Editing a nanobody against a Hymenobacter cupin protein

The target was a cupin domain-containing protein from Hymenobacter: MTRSTPAFRPATDLTWEKTAPGVRRTLIAYNDDLLLVKIEFEAGAVGTLHHHAHSQISYVESGEFTVTVGEETRILHAGDSFYAAPNVPHSVMARQAGTLLDSFSPLREDFLPPSK

The starting nanobody, numbered sequentially like the target, was: QVQLVESGGGSVQAGGSLRLSCAASGYSFILLSVAWFRQAPGKGDERVAVIVTDNGATNYADSVKGRFTISQDNAKNTVYLQMNSLKPEDTALYYCASLTLNSRSRVHENWGQGTQVTVSS

Predicted structure:
């Protein structure tokens, strides 16, 4: 059984979940092969250091982030991206209020709400 | 290794003020951010304020906006929480946490042990 969202995703259909202090996310669209997530951060909010088997590309839609990927730390601005290869540790801290678009392959099943 | 030490806690009547300090010390580190948390009896931890230490950006929990102010003294690696118009529900153990960058460009989380604030009616 293939899981997927509809072909069109109006912003008004998105539901938001608070995932940590000052952090909320919404699943924009997915199927079993890919997932796009929008994550909003308040200033100083942290996406804690973690790793996963999924490949991740993150794009800074707005704001500034201190980003660690593996052993490197950099400040990223709107328009910048980072890539976390499978199982590479990564973390982010919002230097000001901002937004990331995170893509994953394959689907992060742990982000899905419990069985409907 | 970075050590965080809180001070300034105590007892105060409702409507009063207190100023907490979080002093960071250690070898060869850059302070990236400091947050104040509180743990009230029977409740989970709440992040009440945070400052991004190189640009001064701040954020506050709704429960403390307009009453609490976070600030920093960059020369002393010290962050302050000015708490005004205190209420009994502000009674909690207050502790700070920081993100630091070490000489090898690694980010670390550091936690203090806390200072008690008690607000009586």

All structures and outcomes here came from computational prediction rather than measurement, and real binding may differ.

The first candidate combined S105N and V107P in the nanobody's CDR3 loop. Ser105 had made a backbone hydrogen bond to target Thr73, while Val107 had grazed target Thr68 and Thr73. The pair was predicted to improve binding and became the running best. Asn105 kept the bond, and Pro107 settled against target Leu49 and Thr68, although binder Arg106 stopped leaning on target Glu71. Proline may have stiffened the loop and added nonpolar contact, but the edits were not tested separately.

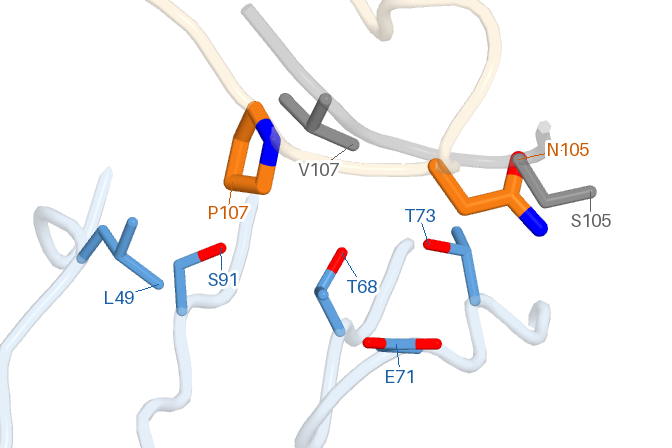
S105N and V107P near target Leu49, Thr68 and Thr73, with old side chains gray, new ones orange and target residues blue. Here and below, any dashes link polar atoms that lie close in one sampled model; some don't hold up in repeat predictions, and the text doesn't count them.

Next came L32I in CDR1 and V50L in CDR2. Leu32 had brushed target Thr66 and Met93, and Val50 had rested on target Gly44. This candidate was expected to be a far weaker binder. It could not be placed reliably on the target. Leucine may have been too long to sit comfortably against the glycine backbone, though either edit could have been responsible.

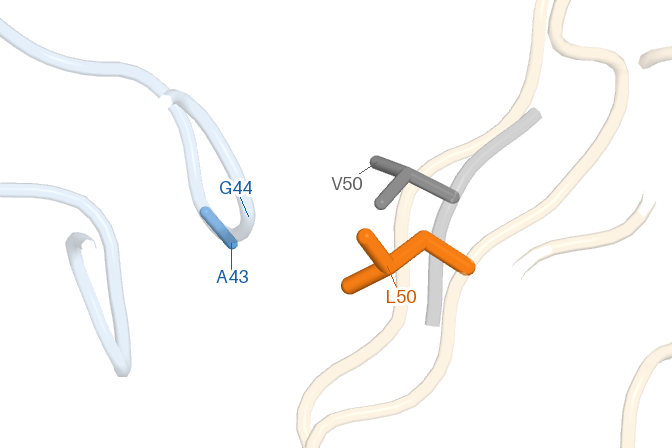
V50L beside target Ala43 and Gly44.

L32M alone revisited the leucine at the edge of target Thr66 and Met93. Predicted binding was essentially unchanged, and the running best stood. Met32 made the same glancing contacts, suggesting that a flexible hydrophobic chain could stand in for leucine without adding anything.

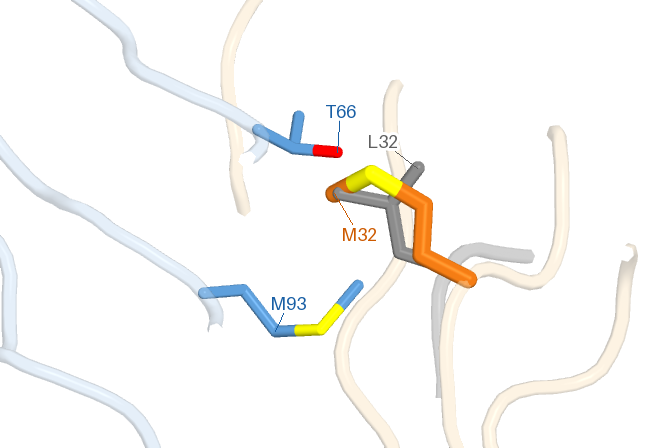
L32M near target Thr66 and Met93.

N105G removed the side chain from the CDR3 residue whose backbone bonded to target Thr73. The candidate was about level by the score and was not kept. Gly105 made the same hydrogen bond, which probably explained the tolerance: a backbone bond needs no particular side chain.

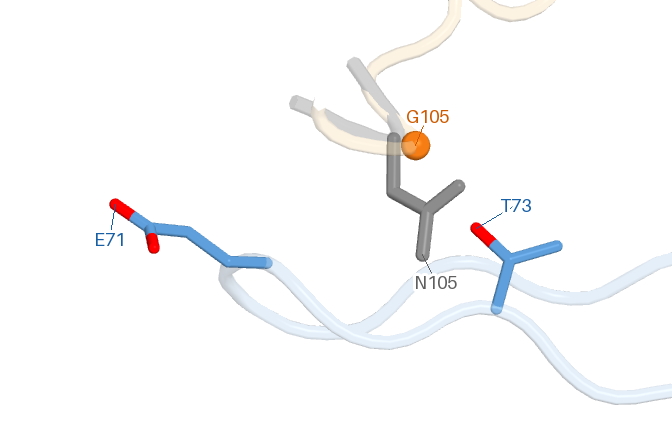
N105G near target Glu71 and Thr73.

Another candidate paired L32R with N55Y in CDR2. Leu32 had lightly touched target Thr66 and Met93, and Asn55 had hydrogen-bonded to the backbone of target Arg95. Together they were predicted to impair binding severely. No dependable binding arrangement emerged. A positive charge near Arg95 or a bulky ring in place of the small amide could each have been at fault.

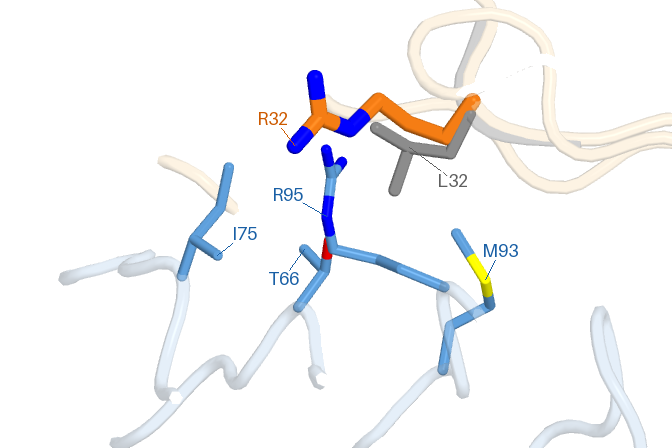
L32R laid onto the earlier design's pose, near target Thr66, Met93 and Arg95.

N59V replaced a CDR2 asparagine that lay against target Glu42. It was expected neither to help nor to hurt, and was set aside. Val59 touched both Glu42 and target Ala43, binder Val52 also reached Ala43, and framework Arg47 gained a hydrogen bond to the backbone of target Pro21. These extra contacts brought no evident benefit.

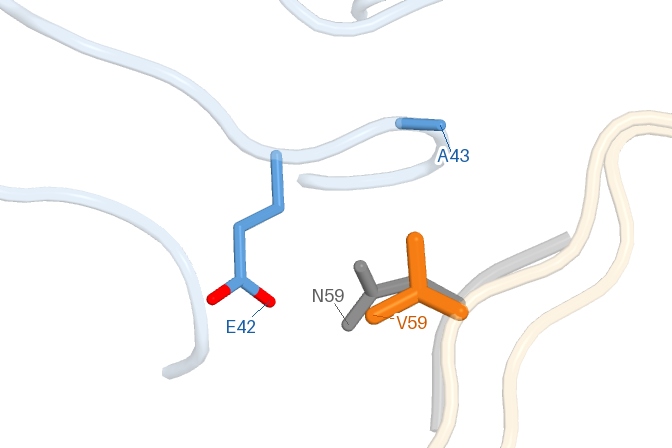
N59V beside target Glu42 and Ala43.

L99D and N105G were then tried together in CDR3. Leu99 had nestled against target Val46 and Met93, while Asn105 had supplied the backbone bond to target Thr73. The result was far inferior by the score, and its position on the target was uncertain. Since N105G alone had been tolerated, suspicion fell on the charge introduced into a hydrophobic contact.

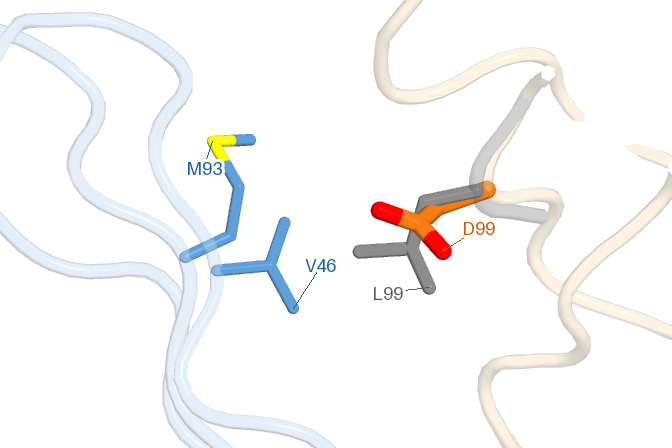
L99D laid onto the earlier design's pose, near target Val46 and Met93.

The following candidate carried L99D by itself, again replacing the leucine against target Val46 and Met93. It was expected to hurt binding greatly. The nanobody shifted, leaving Asp99 just skimming target Thr66. Binder Arg47 gave up target Pro21 and its salt bridge with Glu42 for Val46, binder Asn59 left Glu42, and binder Leu32 met target Arg95. Burying a carboxylate means stripping away its water, a cost the nonpolar patch probably could not repay.

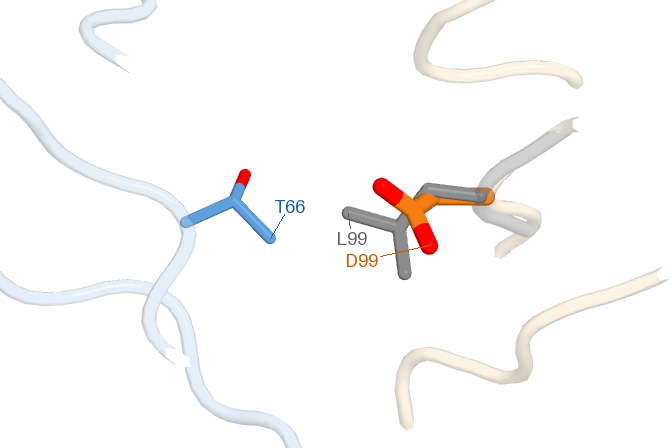
L99D near target Thr66, with the old binder laid onto the new pose.

V52I lengthened a CDR2 valine seated against target Met93 and Arg95. This was predicted to impair binding, so the valine stayed. Ile52 kept both contacts, and binder Arg47 gained a bond to the backbone of target Ala43. However, Arg47 left target Pro21, binder Asn55 lost its bond to Arg95, and binder Asn59 left target Glu42. The extra carbon seemed to nudge a snug interface out of register.

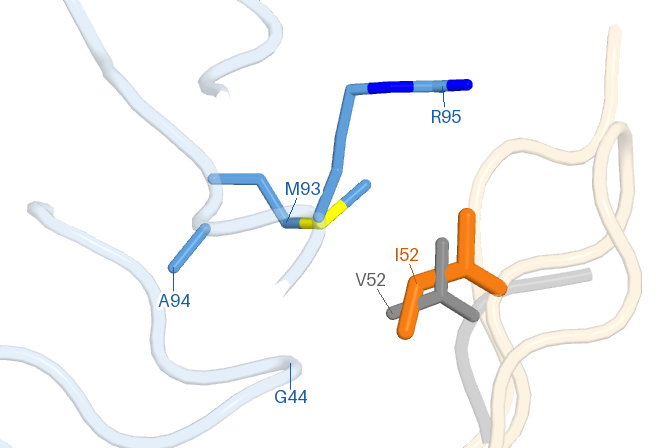
V52I among target Gly44, Met93, Ala94 and Arg95.

L99N put a neutral amide in place of the leucine contacting target Val46 and Met93. The candidate was expected to be a weaker binder than the running best. Asn99 still touched Val46 but lost Met93. The penalty was milder than with aspartate, suggesting that losing hydrophobic contact was costly and adding a charge more so.

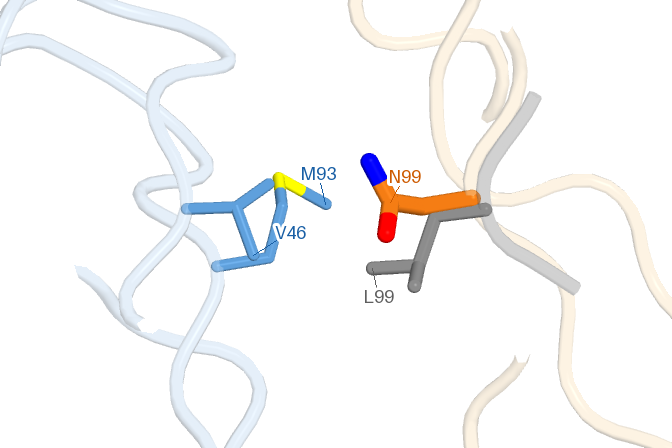
L99N near target Val46 and Met93.

L32D and V52T came as a pair. Leu32 had skirted target Thr66 and Met93, and Val52 had pressed against target Met93 and Arg95. The combination was predicted to impair binding sharply, and no trustworthy complex was obtained. Both edits brought polar groups near the methionine, a plausible mismatch, but their shares could not be separated.

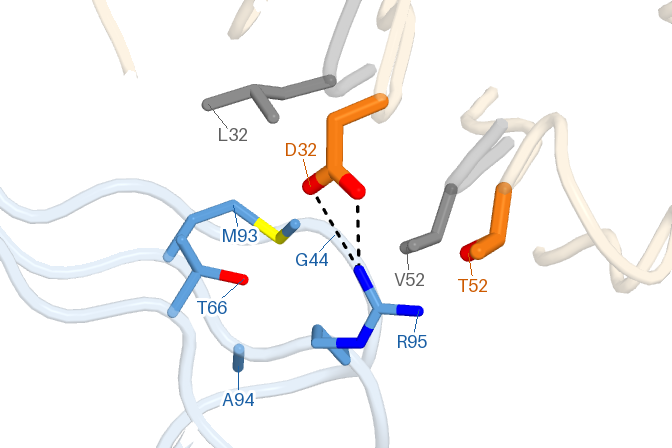
V52T and L32D near target Thr66, Met93 and Arg95.

N55D turned the amide that bonded to the backbone of target Arg95 into a carboxylate. By the score, this candidate was greatly inferior. It could not be positioned with confidence, so no contacts explained the result. Although an acid near arginine looks attractive, binder Asp54 already formed that salt bridge. Asp55 may have repelled this neighbour, and its side chain could not donate a hydrogen bond.

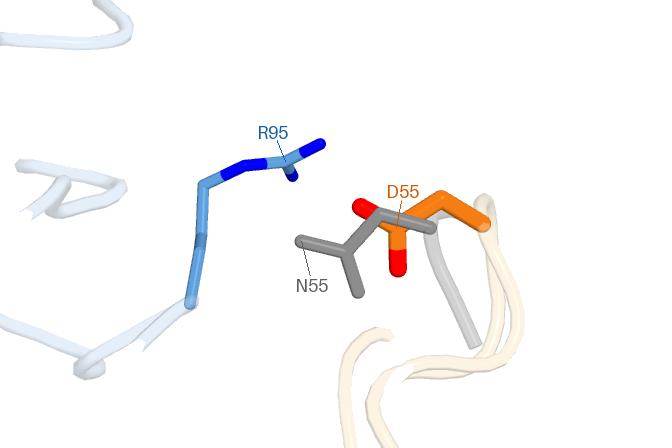
N55D beside target Arg95.

The next candidate joined V34I in CDR1 to N105G. Val34 had no consistent target contact, and Asn105 had bonded to target Thr73 through its backbone. Predicted binding stayed about the same, and neither edit was adopted. Ile34 remained off the interface and Gly105 kept the bond. Binder Leu99 slipped from target Val46 at no apparent cost, hinting that its Met93 contact mattered more.

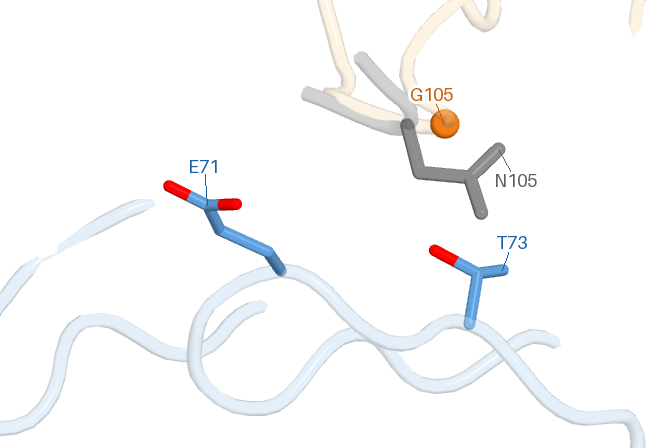
N105G alongside target Glu71 and Thr73.

N55G was combined with P107V, a return to the starting residue. Asn55 had bonded to the backbone of target Arg95, and Pro107 had lain against target Leu49 and Thr68. The two edits were expected to hurt. Gly55 made no lasting contact, and Val107 merely grazed Thr68 and Thr73, so either loss could have contributed. The drop was smaller than with N55D, suggesting that aspartate had done more than remove a bond.

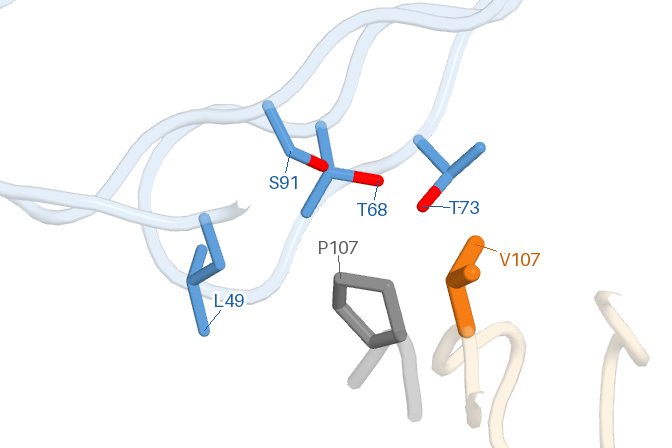
P107V near target Leu49, Thr68, Thr73 and Ser91.

A57V enlarged a CDR2 alanine that had only just reached target Ala43 and Arg95. This candidate was expected to be a stronger binder and became the running best. Val57 lay against target Gln96, while binder Asn59 lost its close fit with target Glu42. The branched side chain probably filled space at the rim that alanine had left open.

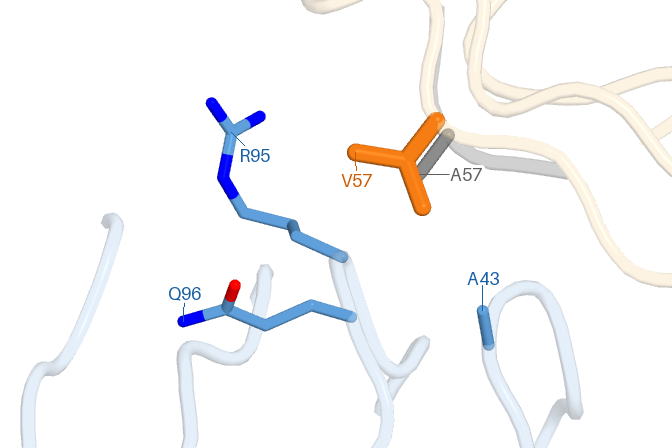
A57V near target Ala43, Arg95 and Gln96.

L99Y and N102D were then made in CDR3. Leu99 had covered target Val46 and Met93, whereas Asn102 had no regular target partner. The candidate was superior by the score, and both edits joined the running best. Tyr99 kept the hydrophobic contacts and hydrogen-bonded to target Ser91, while Asp102 stayed off the target. Binder Pro107 also reached Ser91, binder Glu109 met Val46, and binder Arg47 bonded to the backbone of target Ala43. A nonpolar ring with a hydroxyl tip plausibly suited this mixed surface, although tyrosine's contribution was not isolated.

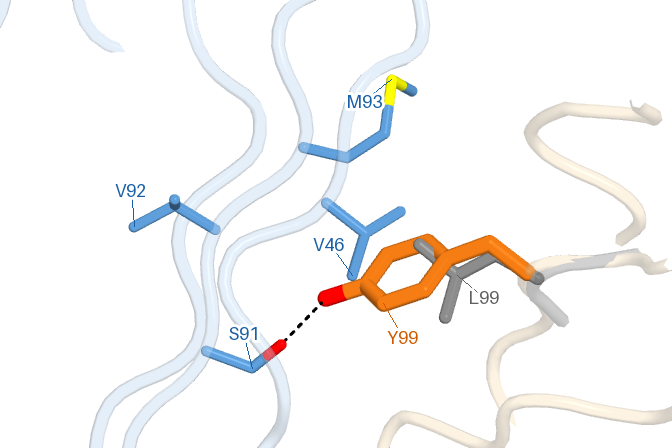
L99Y among target Val46, Ser91, Val92 and Met93.

A further candidate paired V50L with N105R. Val50 had sat against target Gly44, and Asn105 had made the backbone bond to target Thr73. These edits were predicted to impair binding heavily and were dropped. Both new residues kept those contacts, but binder Arg47 lost target Pro21 and its bond to Ala43. Crowding by Leu50 would fit both candidates that carried it, though it was never tested alone.

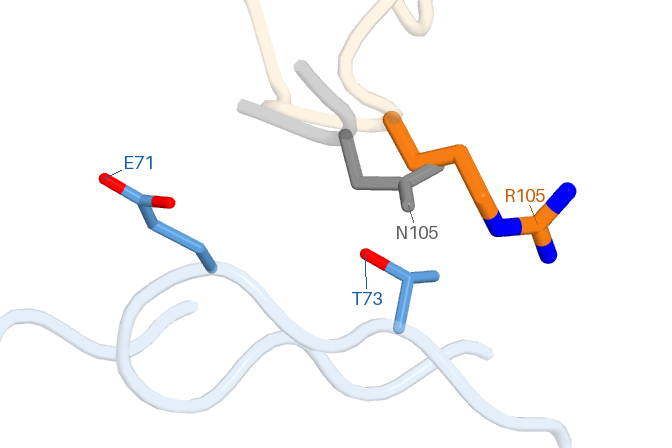
N105R near target Glu71 and Thr73.

The best design overall carried A57V, L99Y, N102D, S105N and V107P. It was expected to be a far stronger binder than the starting nanobody, and its interface was modelled with confidence: QVQLVESGGGSVQAGGSLRLSCAASGYSFILLSVAWFRQAPGKGDERVAVIVTDNGVTNYADSVKGRFTISQDNAKNTVYLQMNSLKPEDTALYYCASYTLDSRNRPHENWGQGTQVTVSS

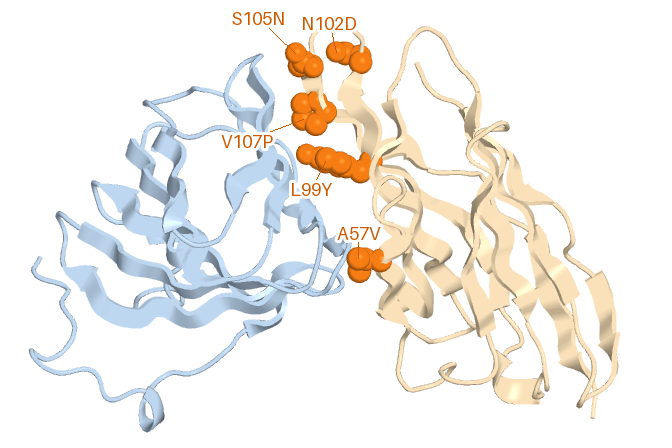
The whole final complex, with the target pale blue, the binder pale orange and side chains that differ from the start as orange spheres.

Against this target, the predictions favored hydrophobic cover over Val46 and Met93. At binder position 99, leucine served, and the best design used tyrosine, which also bonded to target Ser91. They favored compact nonpolar side chains nearby: binder Val52 against target Met93 and Arg95, Val57 toward Gln96, and Pro107 against Leu49 and Thr68, with Val50 retained over Gly44.

Polar contacts surrounded that core. Binder Arg47 and Asp54 formed salt bridges with target Glu42 and Arg95, and binder Asn55 bonded to the Arg95 backbone. In the final model, binder Arg104 also paired with target Glu71, and binder Glu109 bonded to target Thr48, though neither position was edited. Binder position 105 held target Thr73 through its backbone and accepted glycine as readily as asparagine.

The predictions disfavored aspartate or asparagine at binder position 99, aspartate at 55 and extra bulk at 52. Leucine at 50 and charged residues at 32 also looked risky, although they appeared only alongside other edits.